# Mutations in a nanobody designed against ribosomal protein bL21

The target is bacterial large ribosomal subunit protein bL21.

Target sequence: MSFAVIKTGGKQYVVEPGKKLKIEKLPIEEGKDFSFDEVLLVAGEEGEAKIGTPLVEGASVSAKVLRHARAKKITNLRYHSKTRRRRKQGHRQHFTEVEITKI

Starting nanobody, numbered sequentially: QVQLQESGGGLVQPGSSLRLSCAASGFPFGYYEMHWVRQAPGKGPEWVSSISASGSTINYATSVKGRFSISRDNPSKTLYLQMNSLRPEDSAVYYCAAEHLRISSGYFEETQYRGQGTQVTVSS

Predicted complex (target, then binder):
């Protein structure tokens, strides 16, 4: 099973064909194909690997935009109820869900 | 050198079928979303159909839906358009077009190519 490590939105993701990811929002329409050009590692099915320094030259990972949505409100865990209750103002983050189609 | 070469056009009667082909070379065809676009004399270009790089997502303009079928064969780097039930208003030069979107280092990049076209004429 082949896989790759990509970098996008300042984060790294281990991906394989068919995997769905939620990443920082992209300016790409739903249903459109696109490529990630920042690939840190590509691993083949027979254990072959190309490791970037820092990027693997000429490598690209194909994906498709599934949807754009807002993340659920981020809330701090409550402290023990006997002592104190505290609420954090939530902050919704925008994201794009994508499906990896080809490595 | 990038090339997109359309073929299969011709002069046909209303109700006829034609199959257009577009042979691609010089770029990694399997990464590109492919399109058919047509242009009748004296009119602006009209988008006809698109097919995703993998072939899993297909779209049609309302004017051709149900009559035209787009397909691709990535091993042979060929795009197809099956045109059935042709009408005089389908007469146009049909262009094959390729599009690749990239996200690189915070940049959004778009690469586009277009062929020279093949003439389709549907005479009454």
């Amino acid at each position: 099973m082949s896989f790759a490590v990509i970098k996008t939105g300042g984060k790294q993701y281990v991906v394989e064909p068919g995997k769905k990811l939620k990443i920082e929002k992209l300016p790409i329409e739903e249903g459109k194909d696109f490529s990630f050009d920042e690939v840190l590692l590509v691993a083949g099915e027979e254990g072959e690997a190309k490791i970037g320094t820092p990027l693997v030259e000429g490598a690209s990972v194909s994906a498709k935009v599934l949807r754009h949505a807002r993340a659920k409100k981020i809330t701090n865990l409550r402290y023990h109820s006997k002592t104190r209750r505290r609420r954090k103002q939530g902050h919704r983050q925008h994201f794009t869900e994508v499906e990896i189609t080809k490595i | 050198q990038v090339q997109l070469q359309e073929s299969g056009g011709g002069l046909v009667q209303p109700g006829s079928s034609l199959r257009l082909s577009c042979a691609a070379s010089g770029f990694p065809f399997g990464y590109y979303e492919m399109h058919w676009v047509r242009q009748a004399p004296g009119k602006g270009p009209e988008w006809v159909s698109s097919i995703s790089a993998s072939g899993s997502t297909i779209n049609y303009a309302t004017s051709v839906k149900g009559r035209f079928s787009i397909s691709r064969d990535n091993p042979s780097k060929t795009l197809y358009l099956q045109m059935n039930s042709l009408r005089p208003e389908d007469s146009a030069v049909y262009y094959c077009a390729a599009e690749h979107l990239r996200i690189s280092s915070g940049y959004f990049e778009e690469t586009q190519y277009r062929g020279q076209g093949t003439q389709v004429t549907v005479s009454s």

All structures and binding outcomes described here are computed predictions rather than measurements.

## I103N

Binder I103, in CDR3, rests against target L26, I28 and F34 and forms backbone hydrogen bonds with S35 and D37. Modeling suggests that I103N lowers affinity. No reliable pose emerges; a short polar side chain probably suits this hydrophobic patch poorly.

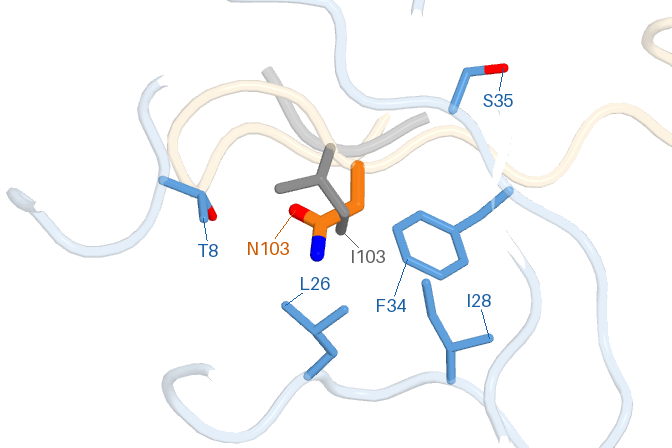
I103N overlaid on the earlier pose, with the old side chain gray, the new orange, and target L26, I28 and F34 blue. Each close-up shows one of several predicted models, with close polar atoms joined by dashes; the text counts only contacts that most of the models share.

## Y31P, T57I and S104M

Binder Y31 (CDR1) contacts target S60, T57 (CDR2) grazes G31 and K64, and S104 (CDR3) meets D37. The predicted affinity with these mutations trails that of the starting design. The pose is uncertain, although proline may distort CDR1.

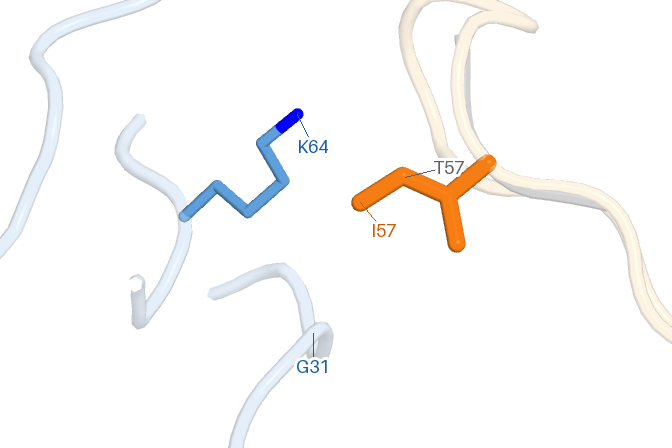
T57I overlaid on the earlier pose, near target G31 and K64.

## Y31L, E33D and A53K

Binder Y31 touches target S60, E33 (CDR1) forms a salt bridge with K32, and A53 (CDR2) lies against D33, making a backbone hydrogen bond. The combination is a predicted loss for binding. Its contacts are unresolved, but the shorter aspartate might reach K32 less easily.

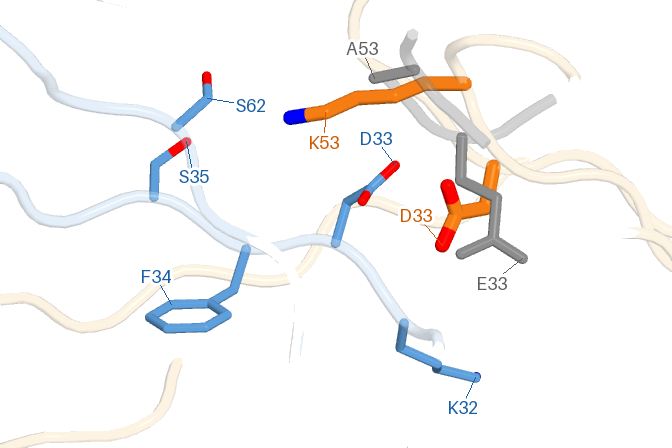
A53K and E33D near target K32 and D33.

## S104R

Binder S104 sits against target D37. With S104R, the binder is expected to bind about as well as before, and serine stays. Arginine touches D37 without forming a salt bridge, which may explain why its charge brings no benefit.

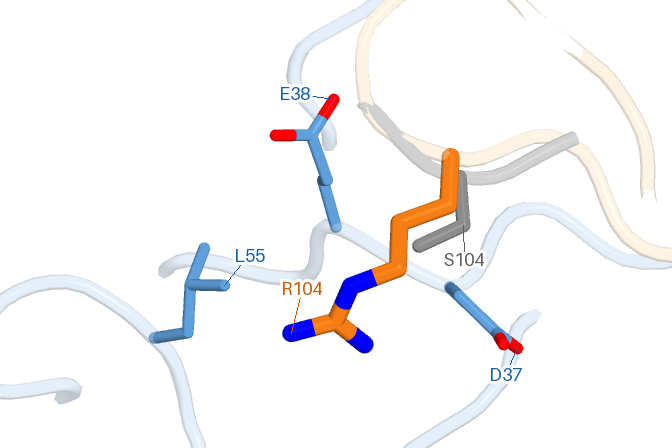
S104R near target D37 and E38.

## T57Y, L101Y and I103K

Binder T57 grazes target G31 and K64, while L101 and I103 in CDR3 cover I28 and F34. The variant performs on par with the starting design in prediction and is not kept. Y57 contacts target K64, Y101 preserves leucine's contacts, K103 lies along L26, F34 and F36, and S104 gains a hydrogen bond to D37. Backbone pairing survives, and lysine's long hydrocarbon stem plausibly substitutes for isoleucine where asparagine cannot.

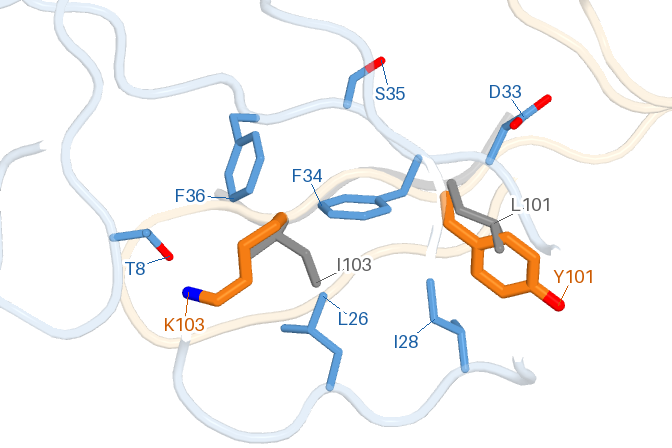
I103K and L101Y near target L26, I28, F34 and F36.

## E99N, H100T and S104K

In CDR3, E99 pairs with target K32, H100 hydrogen-bonds to S35, and S104 touches D37. Built from the starting design, this variant is the weaker predicted binder. It cannot be placed reliably; losing the charge opposite K32 is one possible cause.

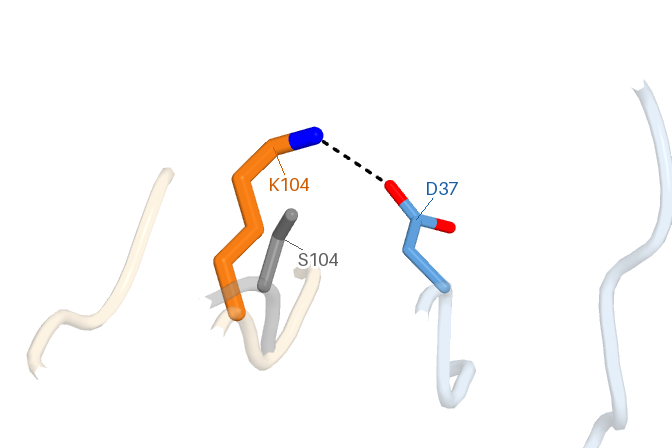
S104K near target D37.

## E99P

This mutation alone replaces the binder glutamate that pairs with target K32. Modeling suggests that the binder loses affinity. No dependable pose results, and either the missing charge or proline's backbone constraint could be responsible.

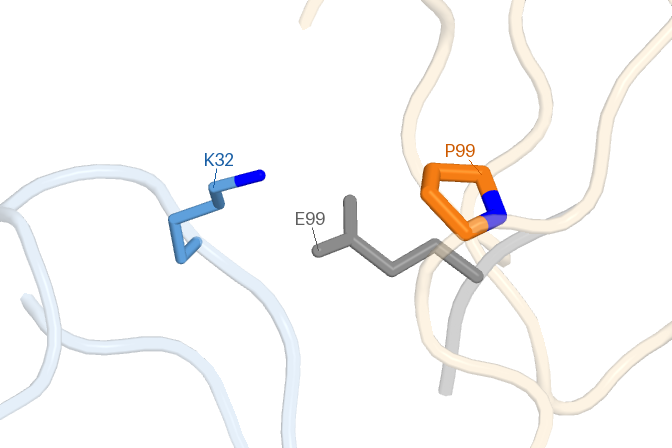
E99P overlaid on the earlier pose, near target K32.

## L101T, I103Q and S105H

Binder L101 and I103 cover the target's hydrophobic patch, and S105 hydrogen-bonds to target E38. The variant's computed affinity falls below that of the starting design. Its placement is uncertain, but two polar replacements probably cover the patch less well.

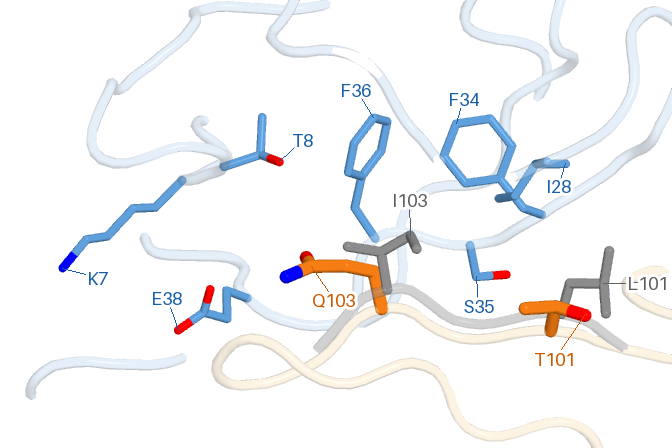
I103Q and L101T overlaid on the earlier pose, near target I28 and F34.

## G30D

Binder G30, in CDR1, has no consistent target contact. G30D is a predicted gain for binding and is carried forward. Aspartate forms a salt bridge with target K102, the likely source of the gain. Elsewhere, binder T57 gains a hydrogen bond to K64, and A53 loses its packing against D33.

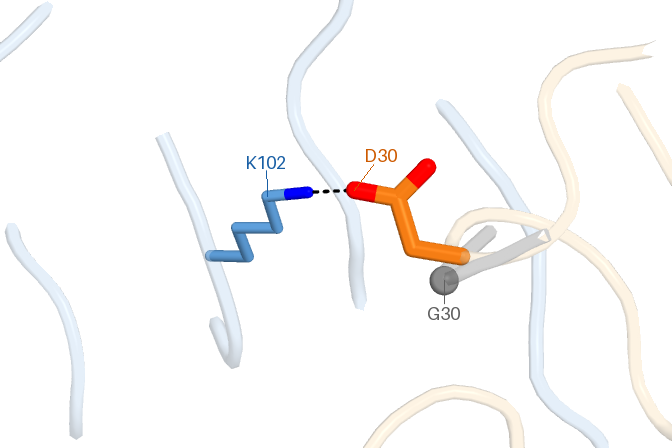
G30D near target K102.

## Y31W, Y32F and A53I

Binder Y31 now touches target S60 and K102, Y32 has no lasting contact, and A53 makes a backbone hydrogen bond to D33. With these mutations, the binder is predicted to bind worse than the G30D design. Without a trustworthy pose, contacts cannot explain the loss.

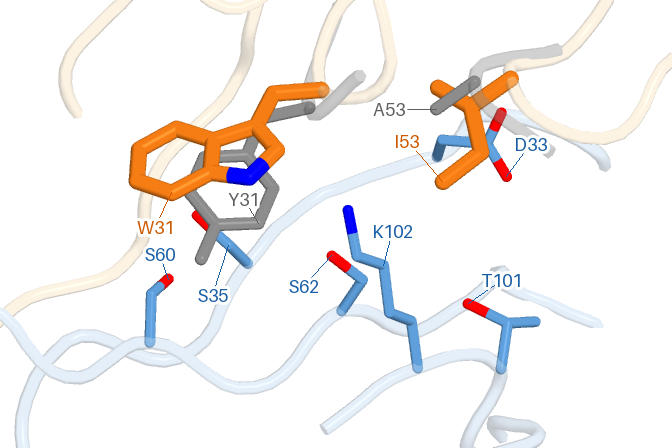
Y31W and A53I near target D33, S60 and K102.

## E33Y, L101T and F108Y

Binder E33 pairs with target K32, L101 contacts I28, K32 and F34, and F108 (CDR3) covers P27 and I28. In prediction, the variant performs far worse than the best design so far and has no clear pose. Both variants containing L101T lose ground, suggesting that threonine is too small or polar here, although neither isolates it.

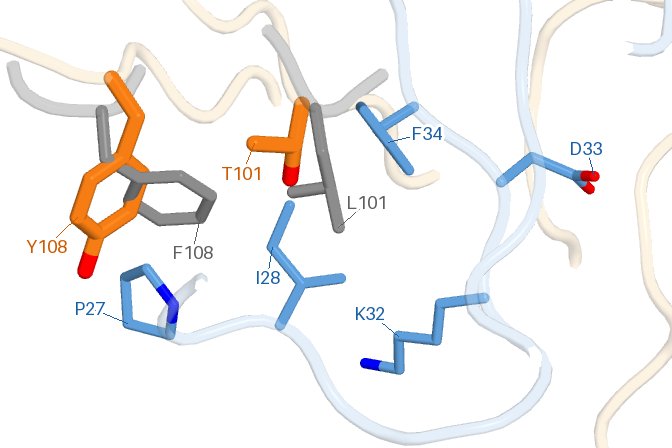
L101T and F108Y near target P27, I28 and F34.

## A53K

Binder A53 makes a backbone hydrogen bond to target D33. Built from the G30D design, the A53K variant is predicted to be a much weaker binder. Its contacts cannot be assigned. Despite the acidic D33 nearby, lysine may be repelled by target K64 and K102, or may be too long.

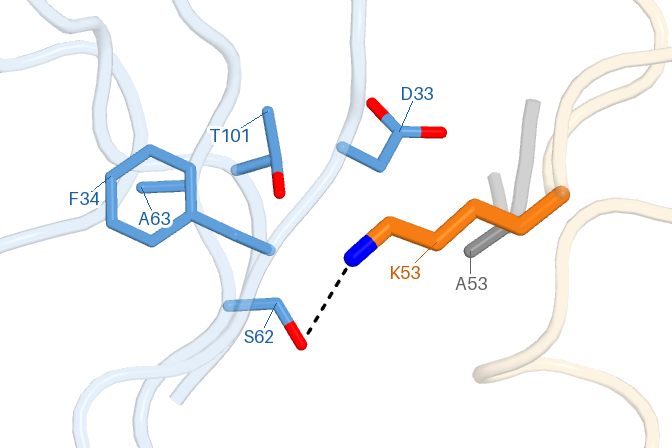
A53K near target D33, S62 and T101.

## S52D, T57I and F108L

Binder S52 (CDR2) brushes target D33, T57 hydrogen-bonds to K64, and F108 covers P27 and I28. Modeling suggests that the binder gains affinity, and all three mutations are kept. D52 forms a salt bridge with target K64, although it also approaches the like-charged D33. I57 loses the hydrogen bond, and L108 retains only I28. Binder A53 regains packing against D33, while H100 loses packing against S35. The salt bridge may outweigh these costs, but its effect is not isolated.

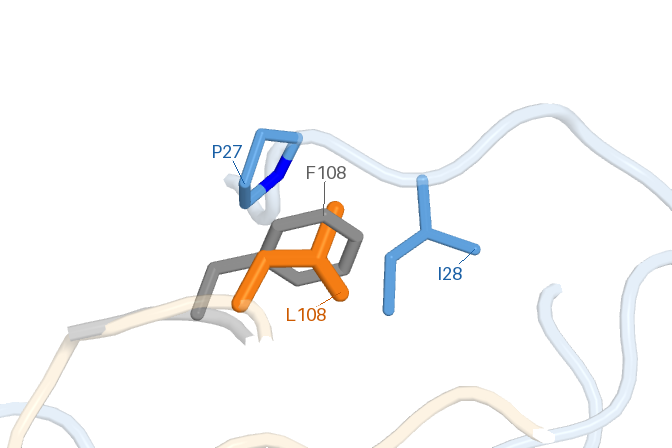
F108L near target P27 and I28.

## Y31W

Binder Y31 now rests only against target K102. The predicted affinity conferred by Y31W exceeds that of the best design so far, and the mutation is kept. Tryptophan spans target S35, S60, V61, S62 and K102, so its larger ring probably fills this surface better. The earlier loss with Y31W may therefore reflect its companion mutations or the different background.

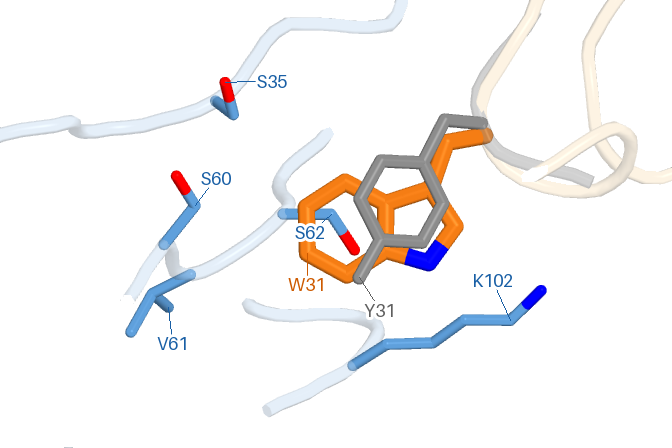
Y31W near target S35, S60, V61, S62 and K102.

## D30N, E33Q and R102Y

Binder D30, E33 and R102 (CDR3) form salt bridges with target K102, K32 and D37, respectively. Together, the mutations are a large predicted loss for binding. No convincing pose remains, plausibly because all these charge pairs disappear at once.

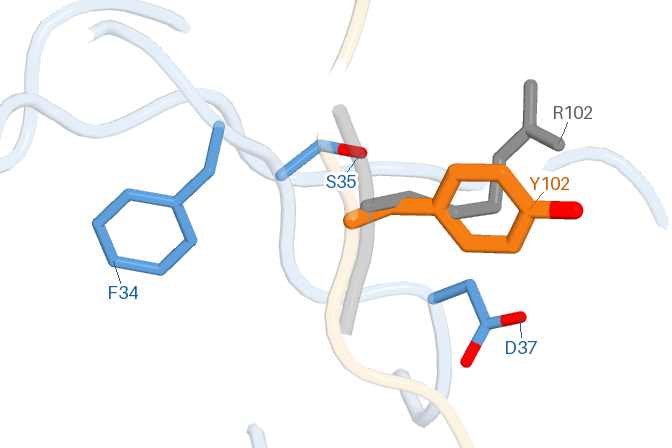
R102Y near target F34, S35 and D37.

## E33T, A53I and S105R

Binder E33 pairs with target K32, while A53 and S105 make backbone hydrogen bonds to D33 and E38. With these mutations, the binder is expected to bind better, and all three are carried forward. Both backbone bonds persist, I53 packs against target K102 as well as D33, and binder I57 settles against K64. T33 gives up the salt bridge and only skims D33. Added packing may compensate, though no single mutation can be credited.

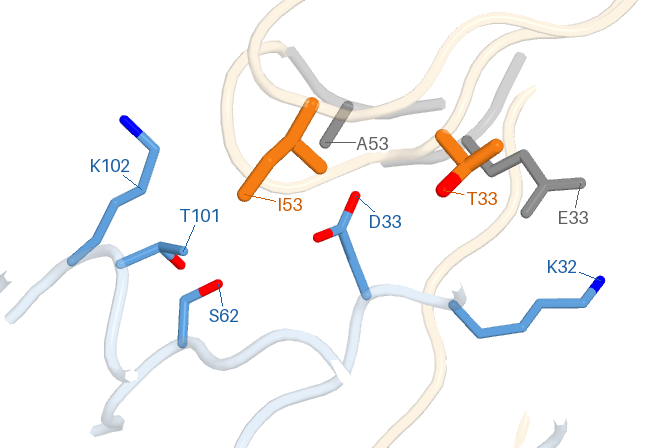
A53I and E33T near target K32, D33 and K102.

## H100L, S104R and G106D

In CDR3, H100 hydrogen-bonds to target S35, S104 grazes D37, and G106 has no stable contact. The variant performs worse in prediction than the best design so far. R104 contacts target D37 and D106 hydrogen-bonds to the G9 backbone, but L100 scarcely reaches S35. Losing histidine's hydrogen bond may outweigh the additions.

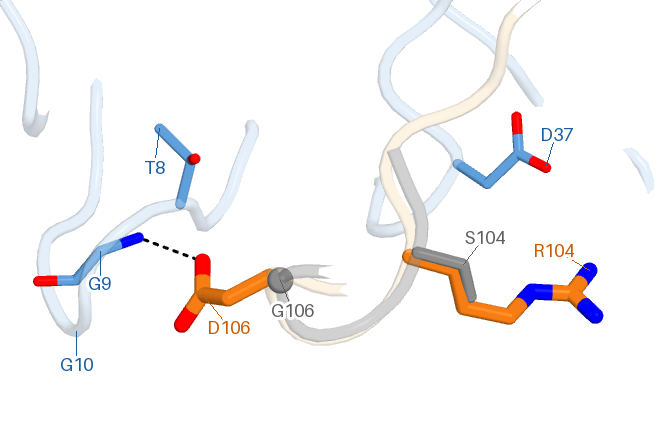
S104R and G106D near target G9 and D37.

## S54E

Binder S54, in CDR2, makes no persistent target contact. Built from the best design so far, the S54E variant is predicted to be neither stronger nor weaker, and is not kept. Glutamate forms a salt bridge with target K64, perhaps adding little because binder D52 already pairs with that lysine.

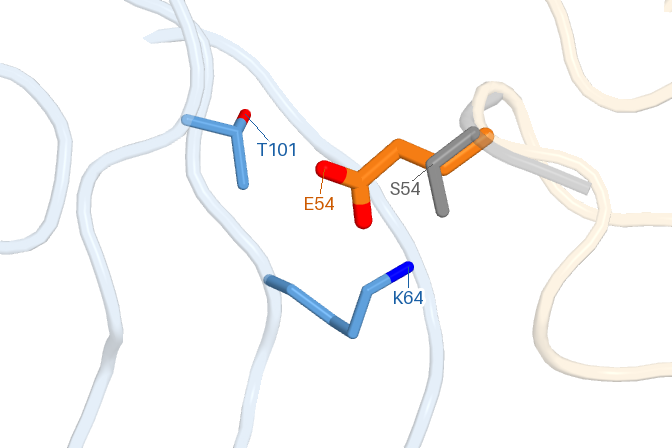
S54E near target K64 and T101.

## G30D, Y31W, E33T, S52D, A53I, T57I, S105R and F108L combined

The best design overall carries these eight mutations. It is predicted to bind far better than the starting nanobody, with moderate confidence in the modeled interface.

Final sequence: QVQLQESGGGLVQPGSSLRLSCAASGFPFDWYTMHWVRQAPGKGPEWVSSIDISGSIINYATSVKGRFSISRDNPSKTLYLQMNSLRPEDSAVYYCAAEHLRISRGYLEETQYRGQGTQVTVSS

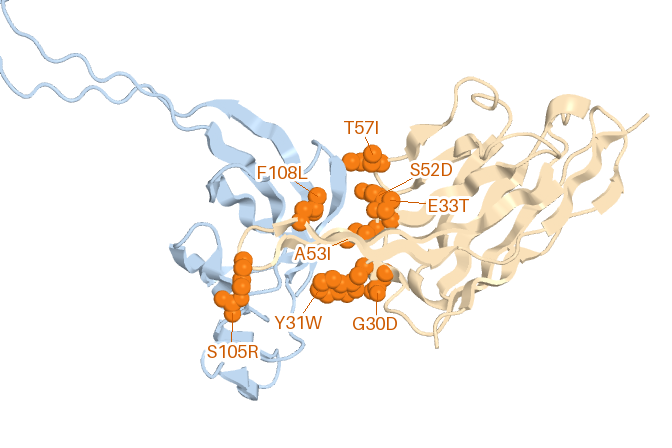
The final complex, with the target pale blue, the binder pale orange, and side chains that differ from the start as orange spheres.

The predictions favor a CDR3 that pairs its backbone with target S35 and D37 and covers L26, I28 and F34. Binder positions 101 and 103 appear to need substantial nonpolar surface: leucine and isoleucine serve, and tyrosine and lysine are tolerated in one combination. Around them, binder E99, H100 and R102 supply polar partners for target K32, S35 and D37.

In CDR1 and CDR2, the predictions favor aspartates at 30 and 52, facing target K102 and K64, and a broad tryptophan ring at 31. Isoleucines at 53 and 57 pack against the same lysines, while the salt bridge from binder position 33 is dispensable in at least one setting. The predictions disfavor lysine at 53, proline at 99, short polar residues over the hydrophobic patch, and removal of several salt bridges together. Extra charge at binder 54 or 104, beside an already paired target residue, brings no predicted benefit.